Shaping a minibinder against Arabidopsis P-II

Our target is the nitrogen regulatory protein P-II homolog from Arabidopsis thaliana. The site combines a helix bearing a tryptophan with nearby strands and loops that carry both acidic and basic residues.

Here is the target sequence: AQISSDYIPDSKFYKVEAIVRPWRIQQVSSALLKIGIRGVTVSDVRGFGAQGGSTERHGGSEFSEDKFVAKVKMEIVVKKDQVESVINTIIEGARTGEIGDGKIFVLPVSDVIRVRTGERGEKAEKMTGDMLSPS

And here is the 90-residue minibinder we start from: GLSDEDIKKLAKKIAKRIYLLYKNNPNKGRVTYVQLMDQTYTFALQQIGRPSQELFDRLFSIVFYLMKENFKAEKYSDSEDNYTFYLEKR

In silico complex, binder last:
Amino acid sequence: AQISSDYIPDSKFYKVEAIVRPWRIQQVSSALLKIGIRGVTVSDVRGFGAQGGSTERHGGSEFSEDKFVAKVKMEIVVKKDQVESVINTIIEGARTGEIGDGKIFVLPVSDVIRVRTGERGEKAEKMTGDMLSPS
Amino acid sequence: GLSDEDIKKLAKKIAKRIYLLYKNNPNKGRVTYVQLMDQTYTFALQQIGRPSQELFDRLFSIVFYLMKENFKAEKYSDSEDNYTFYLEKR
């Protein structure tokens, strides 16, 4: 069942930021494509946590290299009515059930602006405008 | 690109590193399948940069084989994803 998307502040666009296991990224990206989401930005990041092993007794540092675990940040800007579908798709593709599966953040986005054309709003959000190339 | 020999050498290094990381940690010498994948990716990234999915899959299959060969493993379902390796018992 879908959960209500009563986000505050209310917005036409939202950015979905997901921190997920990097070896899940290909299946998540493929699933997102199947629901029509093509504009996904990916960054390599590192996460801290219990899945990386103990660090407390090894030299006293809170942040040892052995605690760092590679993660990926996926950033996806969509219209409000697509947010829950994107969230569910990411969860299904990324979860393992173990600690360290990551988190999803939903942020309101005031405007979307296409760099090539200066278009704003829905025109800039749609991928159709990016498919036309000058030559 | 990495040769098959280079991939095998890297996988052995990764498996050894994972063993050392987990044998005395809070998991009490246990490593789950997911933890093995996480650490394989993390160490590969450190050594050779972001691996392609194909390269990661090859590295992980060798790491997984090395763990099964050297340590007791328990399986909690028919899925390969449900292995736990016990690093204290061999």
């Amino acid at each position: 069942a879908q959960i209500s998307s009563d986000y505050i502040p209310d917005s036409k666009f939202y950015k979905v930021e997901a921190i997920v296991r990097p070896w899940r990224i290909q299946q998540v990206s493929s699933a997102l494509l199947k629901i029509g989401i093509r504009g996904v930005t990916v960054s390599d990041v590192r996460g801290f946590g219990a899945q990386g092993g103990s660090t407390e007794r090894h030299g006293g540092s809170e942040f040892s290299e052995d605690k760092f675990v590679a993660k990926v940040k996926m950033e996806i800007v969509v219209k409000k009515d697509q947010v829950e579908s994107v969230i569910n798709t990411i969860i299904e593709g990324a979860r393992t059930g173990e600690i360290g599966d990551g988190k999803i953040f939903v942020l309101p986005v005031s405007d979307v602006i296409r760099v090539r054309t200066g278009e704003r709003g829905e025109k800039a959000e749609k991928m159709t405008g990016d498919m036309l190339s000058p030559s | 690109g990495l040769s098959d020999e280079d991939i095998k050498k890297l996988a052995k290094k990764i498996a050894k590193r994972i063993y050392l990381l987990y044998k005395n940690n809070p998991n009490k010498g246990r490593v789950t399948y997911v933890q093995l994948m996480d650490q394989t990716y993390t160490f590969a990234l450190q050594q050779i940069g972001r691996p392609s999915q194909e390269l990661f899959d090859r590295l992980f299959s060798i790491v997984f084989y090395l763990m099964k060969e050297n340590f007791k493993a328990e399986k909690y379902s028919d899925s390969e994803d449900n292995y736990t390796f016990y690093l204290e018992k061999r």

Every structure and outcome here is computed, and none rests on a binding measurement.

At the start, the binder surrounds the target's Trp23 with Val34, Met37, Asp38 and Tyr41 from its second helix and Phe56 from its third. Its Asp38 also forms a salt bridge with target Arg21, and its Arg50 forms another with target Asp44. Each mutant is made from the best binder so far, which we call the baseline, and is compared with it.

1. We begin with P26H/M37R, which is expected to bind about as well as the baseline. In a binder loop, His26 rests against target Glu56, where proline only grazed target Ser54. Arg37 lies against the target's Trp23 as methionine did, plausibly using the hydrocarbon part of its long side chain. We keep the starting design.

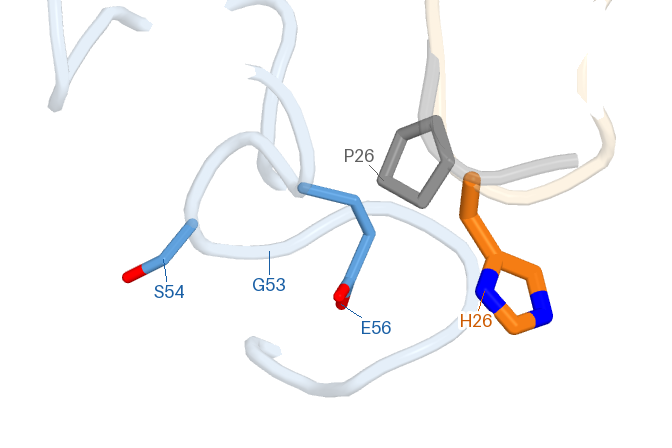
P26H is shown with the old side chain in gray, the new one in orange, and target Gly53, Ser54 and Glu56 in blue. Each close-up shows one of several predicted models, with close polar atoms joined by dashes; a bond that most other predictions lack is treated as absent in the text.

2. With V34Y, predicted binding is essentially unchanged. Valine, in the second helix, sits among the target's Arg21, Trp23, Thr96 and Glu98. Tyrosine keeps all but Arg21, and the binder shifts, trading contacts elsewhere. A ring seems to fit without adding anything, so valine stays.

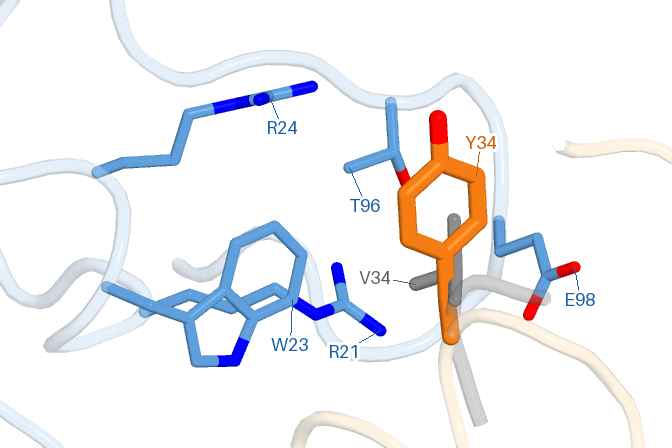
V34Y is shown among target Arg21, Trp23, Arg24, Thr96 and Glu98.

3. D4E is expected to be neither a stronger nor a weaker binder. Neither acid makes lasting contact with the target from this spot in the first helix, so an extra methylene has little to act on. We leave it behind.

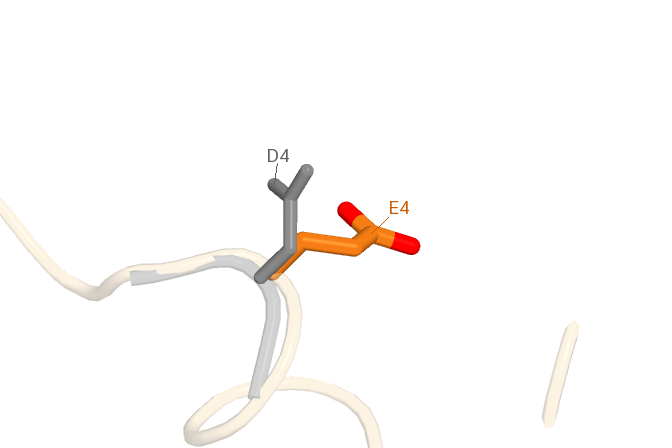
D4E is shown with no target residue close enough to draw.

4. For Y22S, we expect much the same binding as the baseline. The tyrosine, in the first helix, only brushes target Gln51 and Gly52, and serine has no regular partner. The binder resettles and finds other contacts, but the baseline stands.

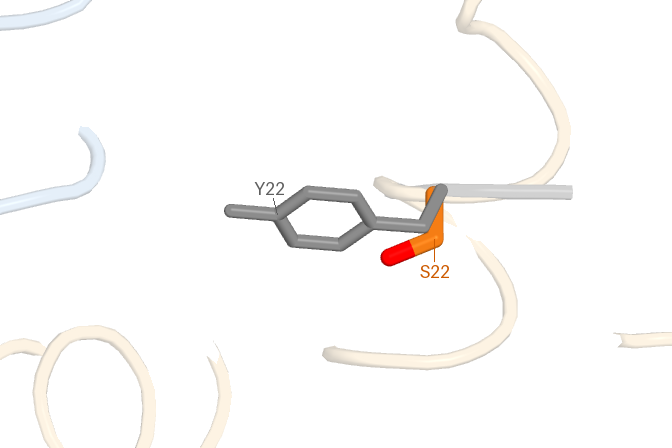
Y22S is shown with the old binder laid onto the new pose.

5. Y41W/F56Y leaves predicted binding about level, and we do not keep it. Trp41 still meets the target's Pro22 and Trp23, though it gives up Ala70, and Tyr56 leans on target Trp23 as phenylalanine did. Both positions appear to accept a different aromatic ring.

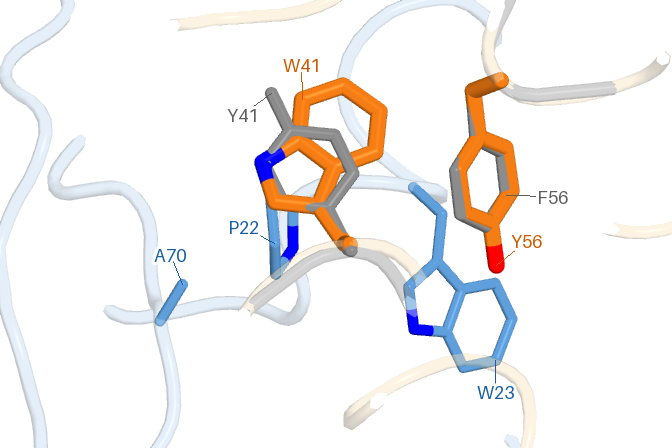
Y41W/F56Y is shown with target Pro22, Trp23 and Ala70.

6. Q39R is expected to be a stronger binder. Glutamine, in the second helix, hardly reaches target Val69. With the binder repositioned, arginine hydrogen bonds to the backbone of target Asp66 and Phe68. Its length and its guanidinium group suit backbone carbonyls, which probably explains the gain from this single mutation. This becomes the baseline.

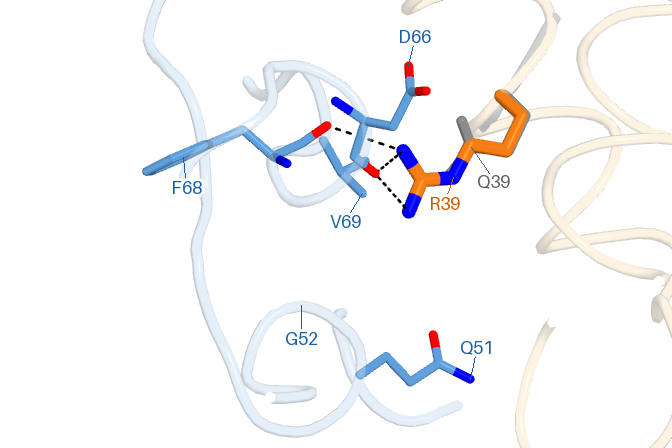
Q39R is shown with target Gln51, Gly52, Asp66, Phe68 and Val69.

7. N24R/T32R/M37R/R50Y brings no real change in expected binding. Arg24, in the first helix, hydrogen bonds to target His58, and Arg32, in the first strand, swaps a hydrogen bond to target Glu98 for a salt bridge. Arg37 stays against target Trp23. However, Tyr50 touches target Asp44 without the old salt bridge, and binder Arg39 loses its bond to target Phe68. Gains and losses may cancel, and we keep the baseline.

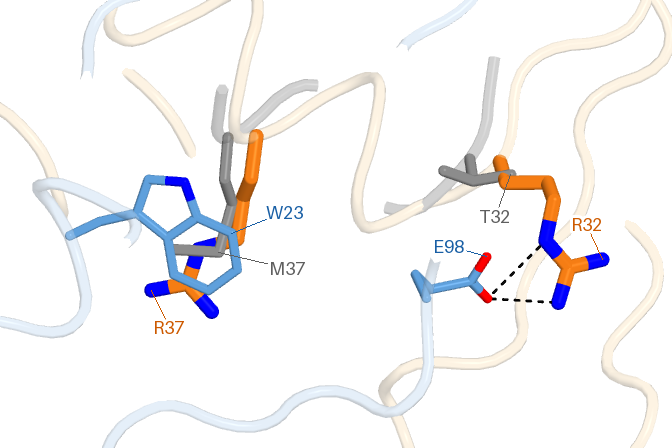
T32R/M37R is shown with target Trp23 and Glu98.

8. From P26G/L45K we expect a slightly stronger binder. Leucine, in the second helix, scarcely touches target Asp44, while lysine lies against it and forms a salt bridge. Gly26, in its loop, only skims target Ser54. The charge pairing is the likelier cause, though the mutations are not tested separately. Both go into the baseline.

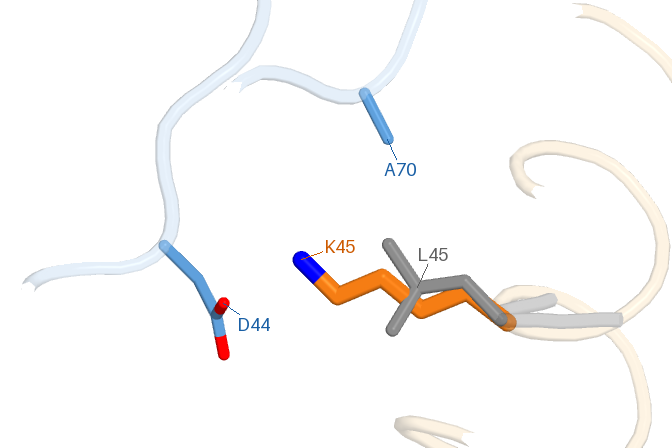
L45K is shown with target Asp44 and Ala70.

9. Y22I/Q35T/Y41W/T42W is expected to be a far weaker binder, and we discard it. Binder positions 22 and 35 lose their contacts with target Gly52. Trp42 presses against target Arg46 and Ala70 but lacks threonine's hydrogen bond to the Ala70 backbone, and binder Arg39 lets go of target Asp66. Trp41 keeps tyrosine's partners and is tolerated in mutant 5, so suspicion falls on the others, perhaps the bulk at 42.

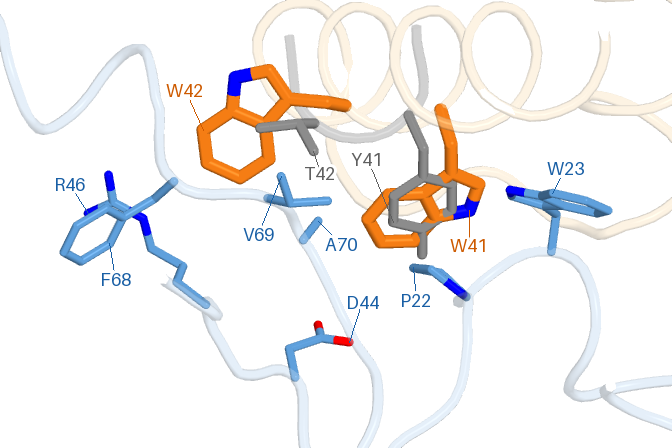
Y41W/T42W is shown with target residues including Pro22, Trp23, Arg46 and Ala70.

10. K8E/K45M gives what is predicted to be a slightly weaker binder. Position 8, in the first helix, has no stable target contact either way. Met45 still touches target Asp44 but cannot form the salt bridge. That fits a modest benefit from positive charge here, although other contacts also move. We retain both lysines.

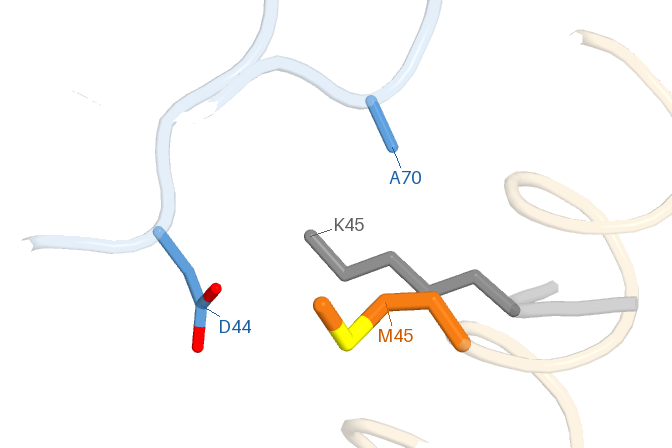
K45M is shown with target Asp44 and Ala70.

11. F71Y is expected to match the baseline. Neither ring engages the target from this binder loop. Some contacts appear elsewhere, around target Gly52 and Gly53, without any evident benefit, so phenylalanine stays.

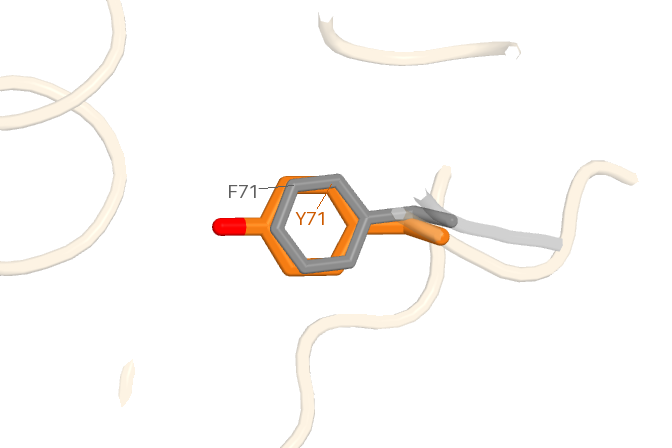
F71Y is shown with no target residue near enough to draw.

12. With R39M/T42V/F43Y/F56L, we expect a much weaker binder. Met39 cannot make arginine's hydrogen bonds to the backbone of target Asp66 and Phe68, and Val42 lacks the hydroxyl that held target Ala70. Tyr43 finds target Glu62 and Leu56 still touches target Trp23, but the binder shifts and its Tyr41 leaves that tryptophan. The lost backbone bonds are a plausible cause, and we keep none of these mutations.

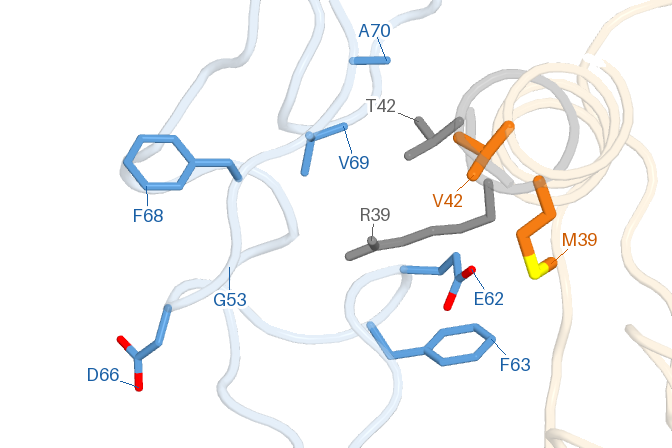
R39M/T42V is shown with target residues including Glu62, Phe63, Asp66, Phe68 and Ala70.

13. V34Q/Y41M is expected to be a far weaker binder, and we drop it. In the baseline, Val34 and Tyr41 both touch the target's Trp23. The mutant cannot be placed reliably on the target, so we have no new contacts to read. A polar amide at 34, the missing ring at 41, or both may undo that packing.

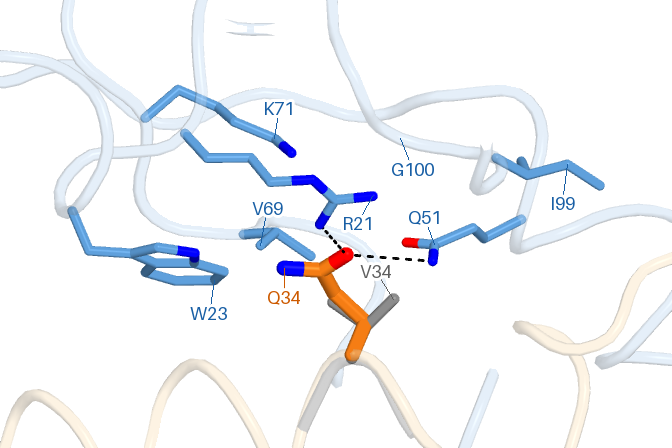
V34Q is shown near target residues including Arg21 and Trp23, with the old binder laid onto the new pose.

14. For N24Q/D38Q/Y41L/R50N, the prediction is a much weaker binder, with no trustworthy position on the target. Binder Asn24 has no steady partner to lose. But the mutations at 38 and 50 remove the charges that pair with target Arg21 and Asp44, and Leu41 replaces the ring beside target Pro22 and Trp23. Any of these could matter, and the baseline stands.

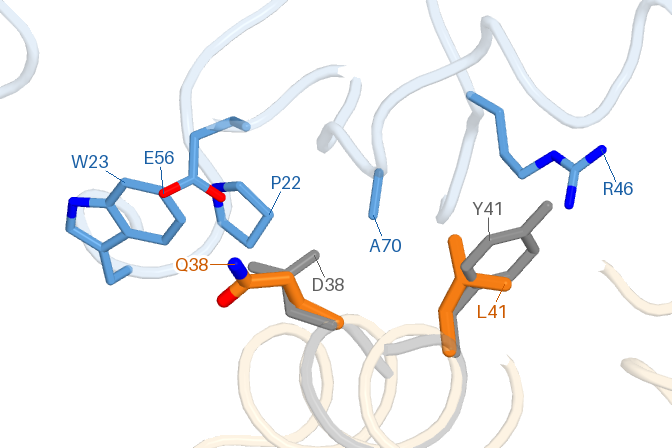
D38Q/Y41L is shown near target Pro22, Trp23 and Ala70, with the old binder laid onto the new pose.

15. M37K/F43Y/K72P/A73P is expected to be a stronger binder. In the second helix, Tyr43 hydrogen bonds to target Asp66, which phenylalanine only brushed, and Lys37 takes over methionine's contact with target Trp23. The prolines do not engage the target, though they may stiffen their loop. The added hydroxyl is an attractive explanation, but we cannot single it out. All four join the baseline.

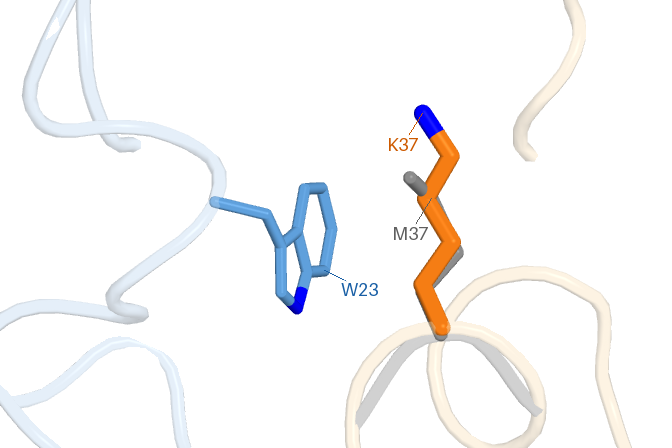
M37K is shown beside target Trp23.

16. L21R/V34K/R39V/Y43W is predicted to be a far weaker binder, and its placement is too uncertain to interpret. It replaces the binder's Leu21, Arg39 and Tyr43, all of which contact target Asp66. It also puts a positive charge at 34, where valine sits against target Arg21 and Trp23. Either disruption could be costly, and we set the mutant aside.

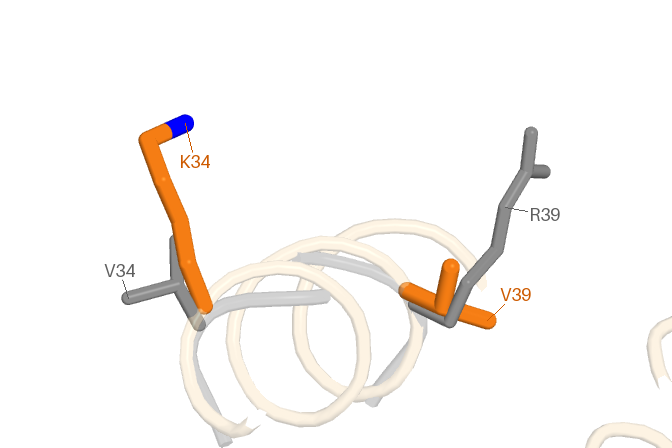
V34K/R39V is shown with the old binder laid onto the new pose.

17. With V34I/R58K/S61D/P72A, expected binding stays about where it is. Isoleucine, branched and nonpolar like valine, preserves the contacts with target Arg21, Trp23, Thr96 and Glu98. Binder positions 58 and 61, in the third helix, and 72, in a loop, have no lasting target contact before or after. The baseline is unchanged.

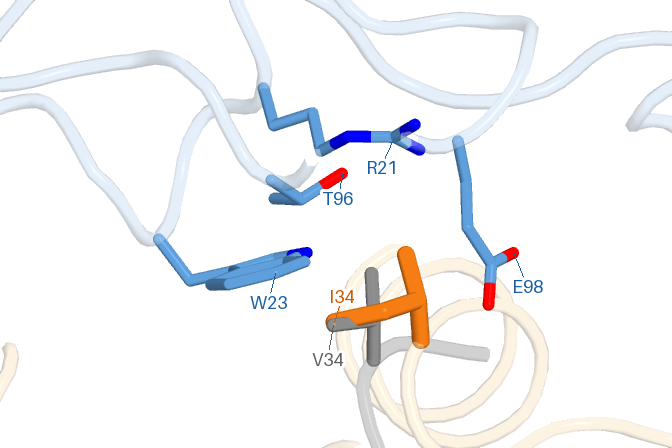
V34I is shown among target Arg21, Trp23, Thr96 and Glu98.

18. From R17N/Y41M/F56M/D81Q we expect a much weaker binder, and no dependable pose emerges. The mutations remove the salt bridges from binder Arg17 to target Asp66 and from binder Asp81 to target Arg24. They also replace both rings against target Trp23 with flexible methionines. We cannot separate charge from packing here, and we carry nothing forward.

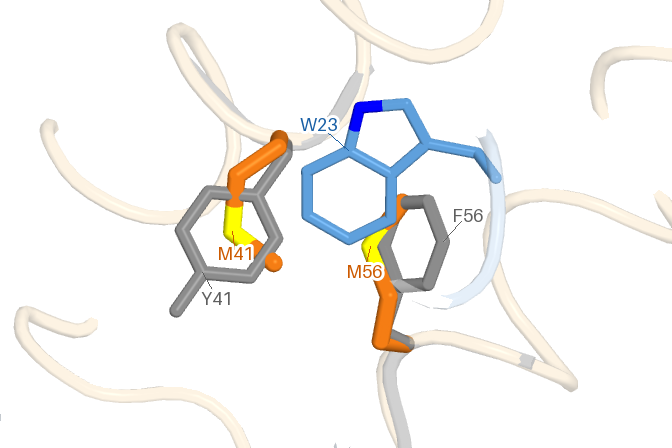
Y41M/F56M is shown near target Trp23, with the old binder laid onto the new pose.

19. K37M/Y43F/K45L/Y76K is expected to be a weaker binder, and we do not keep it. Met37 still meets target Trp23, and loop position 76 has no steady partner either way. Phe43 loses the hydrogen bond to target Asp66, and Leu45 loses contact with target Asp44. This supports polar side chains facing those acids, although the binder also shifts and its Tyr41 slips off target Trp23.

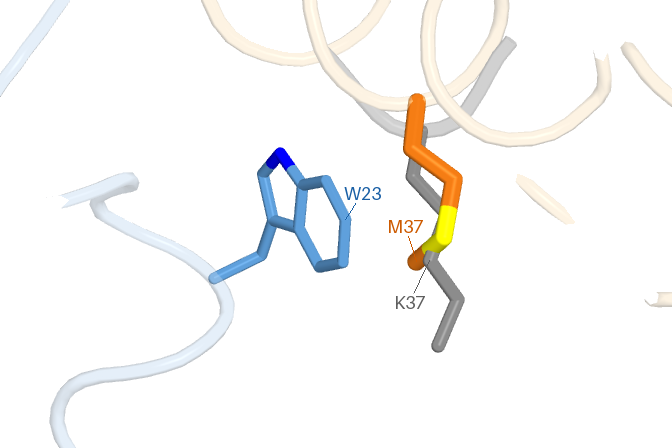
K37M is shown beside target Trp23.

The best design overall is mutant 15, which carries P26G/M37K/Q39R/F43Y/L45K/K72P/A73P and is expected to be a far stronger binder than the starting design.

Here is its sequence: GLSDEDIKKLAKKIAKRIYLLYKNNGNKGRVTYVQLKDRTYTYAKQQIGRPSQELFDRLFSIVFYLMKENFPPEKYSDSEDNYTFYLEKR

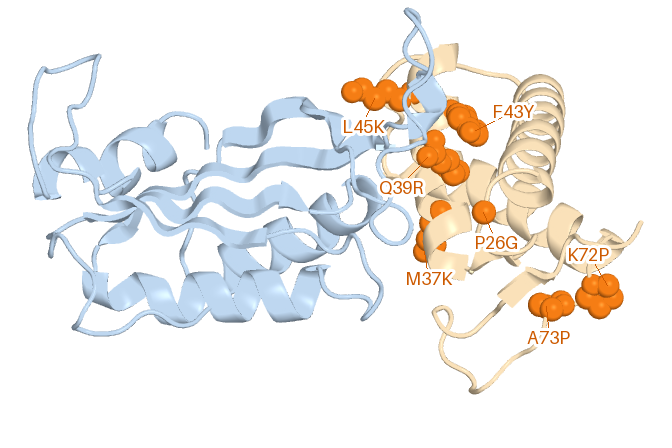
The final complex is shown with the target in pale blue, the binder in pale orange, and the side chains that differ from the start as orange spheres.

So what does this target want? The predictions favor a binder whose second helix carries most of the interface, centered on the target's Trp23. Binder position 34 suits valine or isoleucine and tolerates tyrosine. Position 37 accepts a long side chain, whether methionine, arginine or lysine. Positions 41 and 56 appear to prefer aromatic rings.

Around that core, the predictions favor polar partners. The clearest case is binder Arg39, reaching the backbone of target Asp66 and Phe68. The best model also pairs binder Asp38 with target Arg21 and Trp23, binder Thr42 with the backbone of target Ala70, and binder Asp81 with target Arg24. The target's acids are met by hydroxyls or positive charges: its Asp66 by the binder's Tyr43 and Arg17, its Asp44 by the binder's Lys45 and Arg50, and its Glu98 by the binder's Thr32.

The predictions disfavor binders that put glutamine or lysine at 34, lose the ring at 41 or 56, neutralize Asp38, or give up the backbone hydrogen bonds from 39 and 42. Each of those warnings comes from combined mutations, so individual blame remains uncertain. The favored pattern is to preserve the packing around the target's tryptophan and add well-matched polar contacts along the same binder helix.